User: The target is a galectin from the guppy, Poecilia reticulata, possibly just one domain.

Target sequence: SSGILDSEQSETSCLVSDRRVRMQTGKTHLMIFSVNLRDASGHDIILHLNPRLAKRVFVRNSFLSECWGAEELDLEAFPFAAGEYFEMIVRSDARHFRVAVNGSHQFDYKHRVQDLSAVGQLEFQKLNIYQ

Starting minibinder: MSIKEILKKILKDEDLSSSELRFLIDFASGGAPNAIVDVYKSDKGYVLVAAYTKDGVSSWLYDPNLDLLKSGKNEKEFEELMKEMKELDNQ

Where is the site?

Model: It spans the target strand from Leu122 to Tyr130 and a neighboring surface bearing Ile32, His48, Arg52 and Trp68. All structures and binding outcomes here are computed, not measured. Each variant changes the incumbent, the best binder so far.

User: The binder's loop residue Ala35 makes a backbone hydrogen bond with target Lys126. True or false: alanine 35 to tyrosine would outperform the incumbent.

Model: False, it is predicted to underperform. Tyr35 keeps that bond, adds one to target Phe124 and rests against Gln125, but binder Lys41 loses target Gln131. The bulk may shift the adjoining strand.

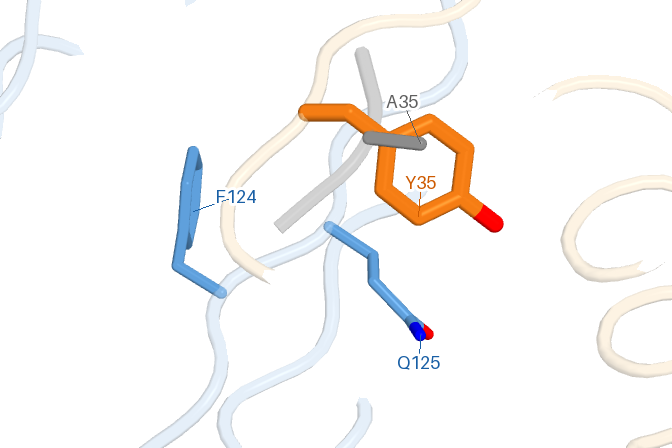
Alanine 35 to tyrosine near target Phe124 and Gln125, with the old side chain gray, the new one orange and target residues blue. In every panel, a dashed line is a polar contact in that particular model; the text follows the consensus of the predictions, so the two can differ.

User: Binder Leu24, in the second helix, touches target Leu127, and the loop's Asn34 hydrogen-bonds to target Phe124's backbone. True or false: leucine 24 to phenylalanine with asparagine 34 to serine would boost affinity.

Model: False; predicted affinity stays about level. Both contacts survive, and a few additions, including Ser34 against target Phe124, bring no clear gain.

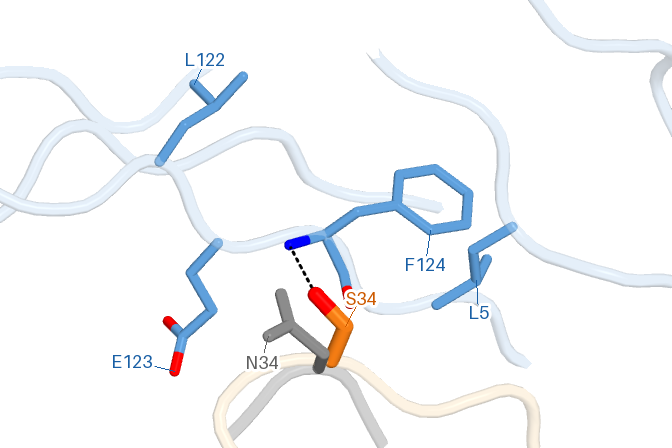
Asparagine 34 to serine near target Leu122, Glu123 and Phe124.

User: Val39, in the binder's first strand, pairs its backbone with target Asn128 and Tyr130. Tell me whether valine 39 to aspartate affects binding.

Model: It seems to: modelled binding weakens. The binder docks differently, with Asp39 forming a salt bridge to target Arg22. Aspartate suits strands poorly, which probably undermines the pairing.

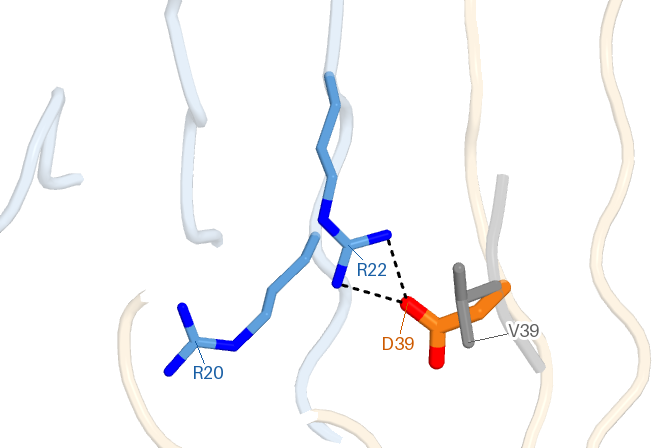
Valine 39 to aspartate near target Arg20 and Arg22, with the old binder laid onto the new pose.

User: Next door, binder Asp38 hydrogen-bonds to target Asn128 and touches Tyr130. Claim: aspartate 38 to histidine makes a better binder. Agree or disagree?

Model: Disagree; the prediction is about equal. His38 keeps both contacts, so the negative charge looks dispensable.

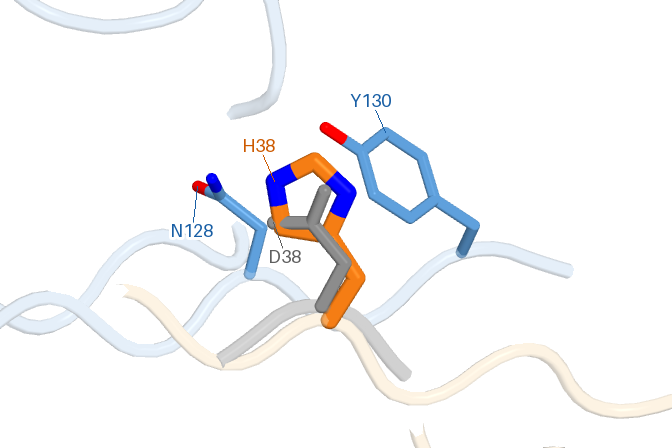
Aspartate 38 to histidine beside target Asn128 and Tyr130.

User: In the second helix, binder Leu21 nestles against target Ile32 and Leu127. Is binding gained or reduced with leucine 21 to tyrosine plus aspartate 38 to lysine?

Model: Neither, by prediction. Tyr21 keeps both contacts and hydrogen-bonds to target Ser34. Lys38 touches target Tyr130 but drops the Asn128 bond, and binder Ser18 loses its bond to target His48. Gains and losses may cancel.

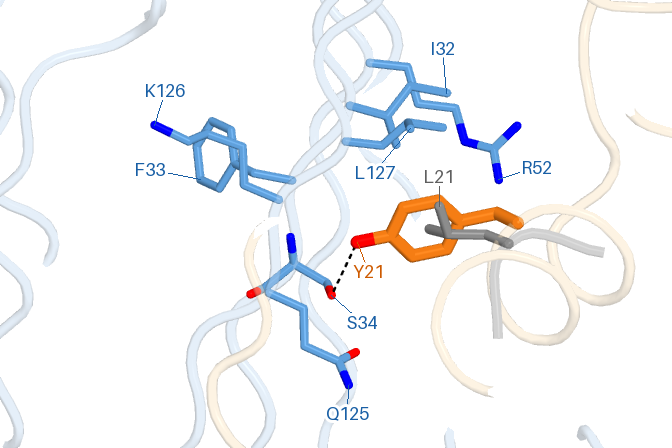
Leucine 21 to tyrosine among target Ile32, Ser34, Arg52 and Leu127.

User: Back to binder Ala35, bonded to target Lys126's backbone. True or false: alanine 35 to tryptophan would beat the incumbent.

Model: False, it is expected to do worse. Like tyrosine, Trp35 makes backbone bonds with target Phe124 and Lys126. Both setbacks suggest this loop dislikes large rings.

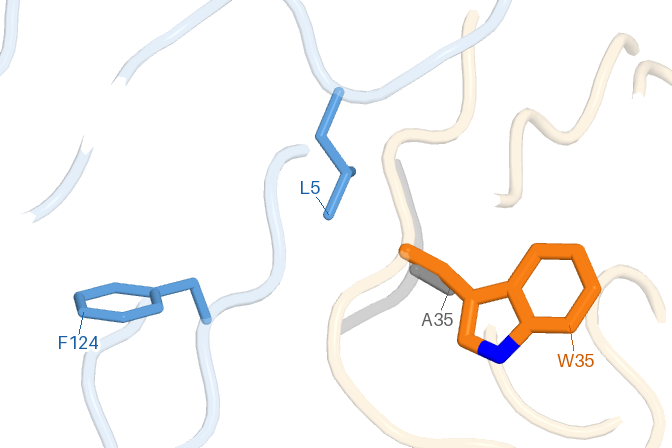
Alanine 35 to tryptophan near target Leu5 and Phe124.

User: Asp15, in the loop between the binder's first two helices, touches target Lys55. True or false: aspartate 15 to proline would raise affinity.

Model: False; computed affinity goes down. Pro15 has no lasting target contact. Losing an acid beside a lysine, or stiffening the loop, could be responsible.

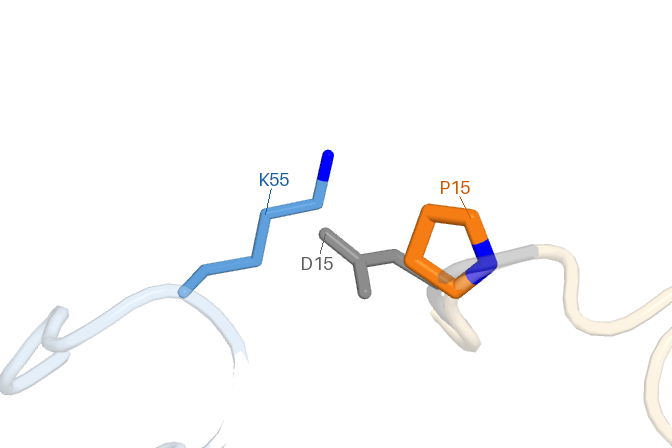
Aspartate 15 to proline near target Lys55.

User: In that loop, binder Ser17 just grazes target Arg52. Does serine 17 to threonine affect binding?

Model: It doesn't appear to in the predictions. Thr17 stays equally peripheral, so its extra methyl probably has little to do.

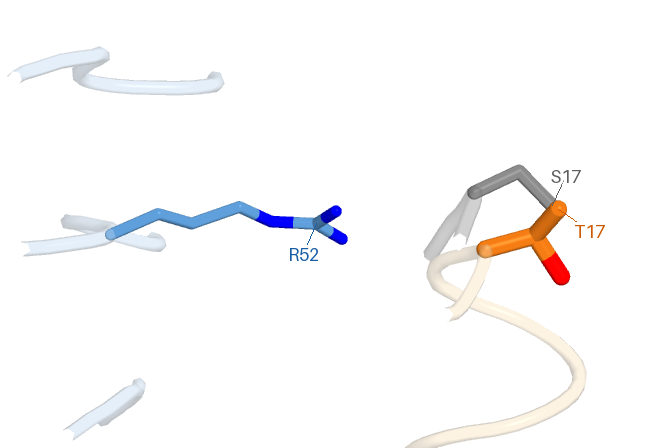
Serine 17 to threonine near target Arg52.

User: Asp26, in the binder's second helix, has no consistent target contact. Claim: aspartate 26 to asparagine binds better. Agree or disagree?

Model: Agree, it is predicted to bind better and becomes the incumbent. Asn26 also lacks a stable contact, so the contacts don't explain the gain.

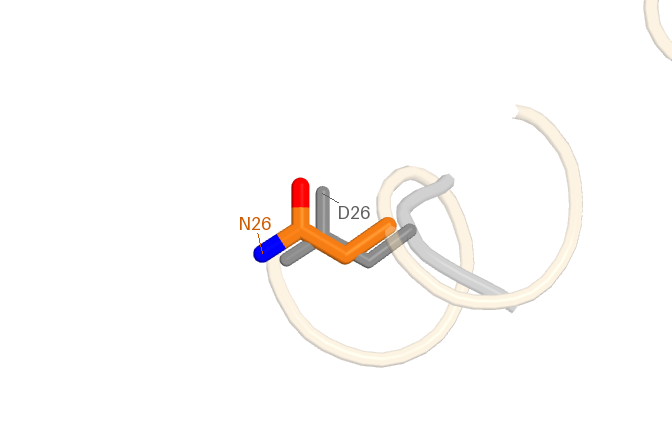
Aspartate 26 to asparagine, with no target residue close enough to draw.

User: Ile36, in the binder's first strand, lies against target Lys126. Is binding gained or reduced with isoleucine 36 to threonine?

Model: Gained, by prediction, and this is the new incumbent. Thr36 still touches that lysine. Binder Asn26 now hydrogen-bonds to target Gln125, binder Ser18 presses against target His48, and binder Arg22 trades target Phe63 for Ile45. Threonine keeps a strand-friendly branched shape but is smaller and more polar, perhaps letting the binder settle.

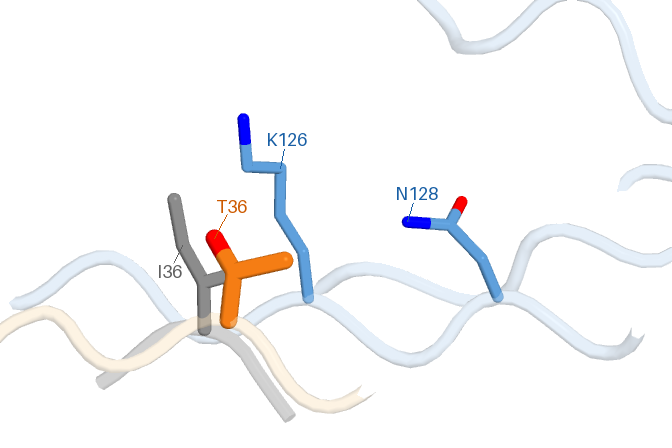
Isoleucine 36 to threonine beside target Lys126 and Asn128.

User: Early in the second helix, binder Ser18 hydrogen-bonds to target His48 and touches Trp68. True or false: serine 18 to tryptophan would outperform the incumbent.

Model: False, it is predicted to do far worse, with no reliable placement of the binder. This spot corresponds to the usual galectin sugar pocket, and tryptophan is probably too large to fit from here.

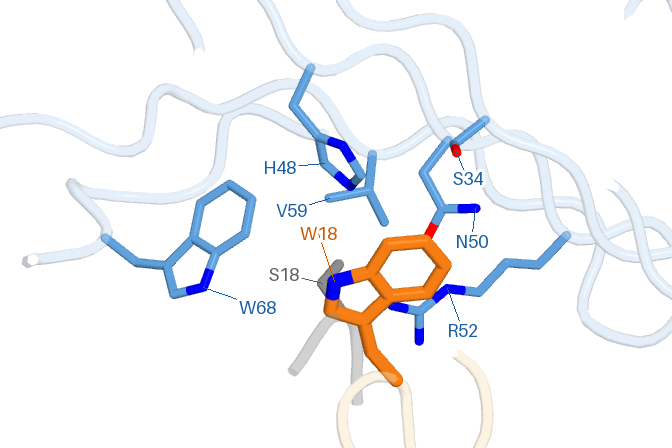
Serine 18 to tryptophan among target His48, Asn50, Arg52 and Trp68.

User: Binder Arg22 touches target Ile45 and Trp68, forms a salt bridge with Glu123, hydrogen-bonds to Gln125 and sits near Arg38. Binder Phe27, in the same helix, has no regular target contact. True or false: arginine 22 to valine with phenylalanine 27 to tyrosine would boost affinity.

Model: True, predicted affinity goes up, and both changes enter the incumbent. Val22 keeps only target Trp68, and Tyr27 makes no persistent contact. Binder Ile25 gains target Lys126 and binder Asn34 gains target Glu123, while binder Ser19 loses its hydrogen bond to target Trp68. Relieving repulsion from target Arg38 may help, but neither change can be credited alone.

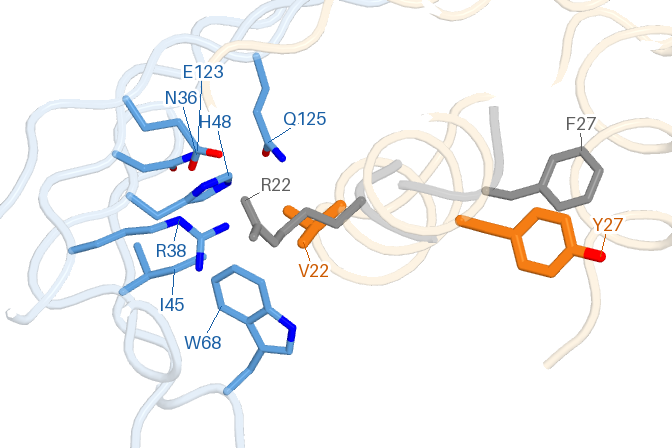
Arginine 22 to valine and phenylalanine 27 to tyrosine, with target Arg38, Trp68, Glu123 and Gln125.

User: Binder Thr36 rests on target Lys126. Tell me whether threonine 36 to tryptophan affects binding.

Model: It seems to: predicted binding weakens. Trp36 keeps that contact, but three links between binder and target go: Asp15 to Lys55, Ser18 to Arg52, and Ile25 to Lys126. With threonine ahead of both isoleucine and tryptophan, a small polar side chain seems to fit best.

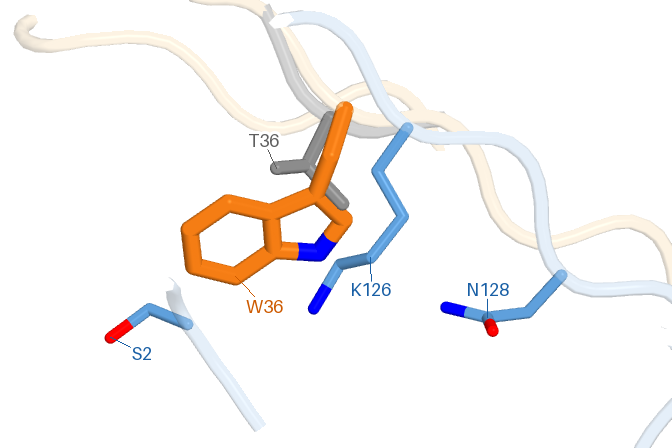
Threonine 36 to tryptophan near target Ser2, Lys126 and Asn128.

User: Lys41, in the binder's first strand, touches target Ile129 and Gln131 and pairs its backbone with Tyr130. Claim: lysine 41 to arginine binds better. Agree or disagree?

Model: Disagree; it is computed to be about equal. Arg41 keeps the pairing and target Ile129, swapping Gln131 for another bond to Tyr130's backbone. Either long, basic side chain seems to serve.

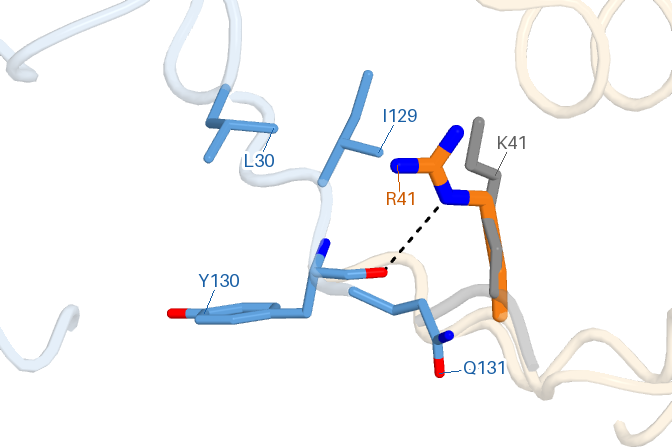
Lysine 41 to arginine beside target Ile129, Tyr130 and Gln131.

User: Binder Leu21 still touches target Ile32 and Leu127. Is binding gained or reduced with leucine 21 to asparagine?

Model: Reduced, in the prediction. Asn21 retains only target Ile32. Binder Ile25 and Lys41 lose target Lys126 and Ile129, respectively, though binder Asp13 gains a bond to target Gln131. A short polar side chain probably covers this greasy patch less well than leucine or tyrosine.

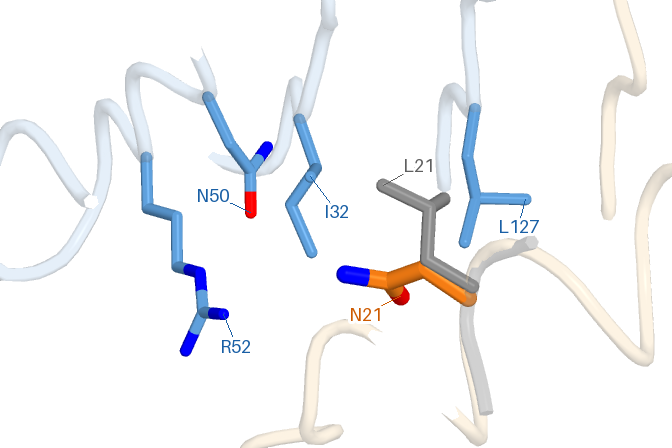
Leucine 21 to asparagine near target Ile32, Arg52 and Leu127.

User: Binder Ser17 brushes target Arg52. True or false: serine 17 to alanine would beat the incumbent.

Model: False, the two are predicted to roughly tie. Ala17 is just as marginal a contact, suggesting the hydroxyl contributes little.

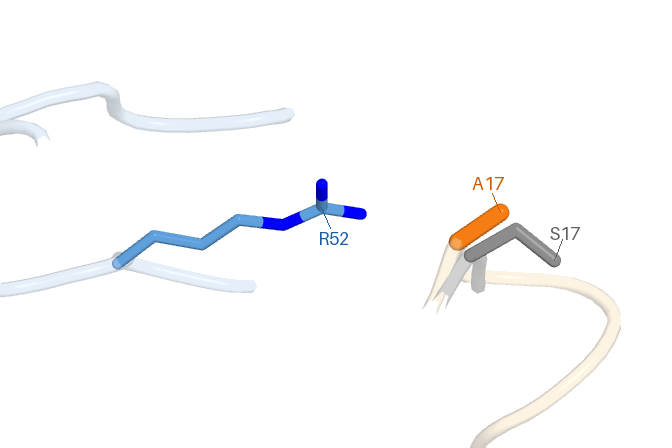
Serine 17 to alanine near target Arg52.

User: Binder Leu24 leans on target Leu127. True or false: leucine 24 to isoleucine would raise affinity.

Model: False; expected affinity stays about level. Ile24 only skims that leucine, so close packing here seems unnecessary.

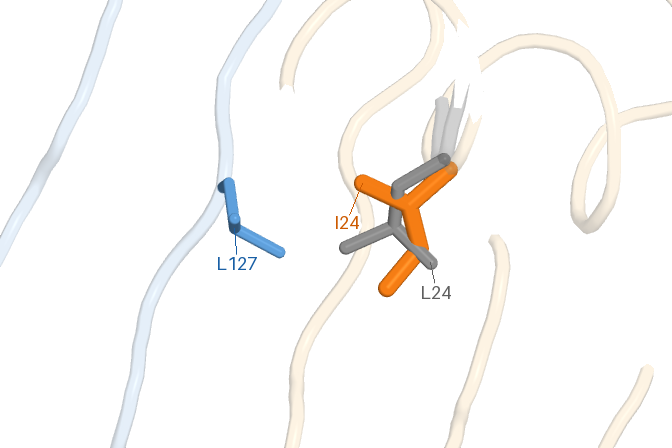
Leucine 24 to isoleucine beside target Leu127.

User: Which design is best overall?

Model: The one carrying aspartate 26 to asparagine, isoleucine 36 to threonine, arginine 22 to valine and phenylalanine 27 to tyrosine. It is predicted to bind far better than the start, with a confidently modelled interface.

Final sequence: MSIKEILKKILKDEDLSSSELVFLINYASGGAPNATVDVYKSDKGYVLVAAYTKDGVSSWLYDPNLDLLKSGKNEKEFEELMKEMKELDNQ

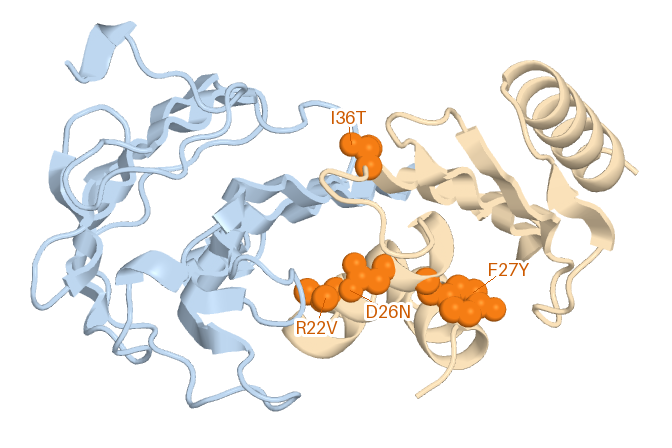
The final complex, with the target pale blue, the binder pale orange and side chains that differ from the start as orange spheres.

User: What does this target want from a binder?

Model: The predictions favor backbone pairing of binder positions 35, 37, 39 and 41 with target Lys126, Asn128 and Tyr130. Along that stretch they prefer small alanine at 35, threonine at 36 and strand-forming valine at 39.

In the binder's second helix, they favor small serine at 18 by target His48, Arg52 and Trp68, and a sizable hydrophobic side chain at 21 over target Ile32 and Leu127. Neutral asparagine at 26 suits target Gln125, and valine at 22 is favored together with tyrosine at 27. In the preceding loop, aspartate at 15 complements target Lys55.

Binder positions 17, 24, 34, 38 and 41 tolerate the replacements tried. The predictions argue against large rings at 35 or 36, proline at 15, asparagine at 21, aspartate at 39 and, above all, tryptophan at 18.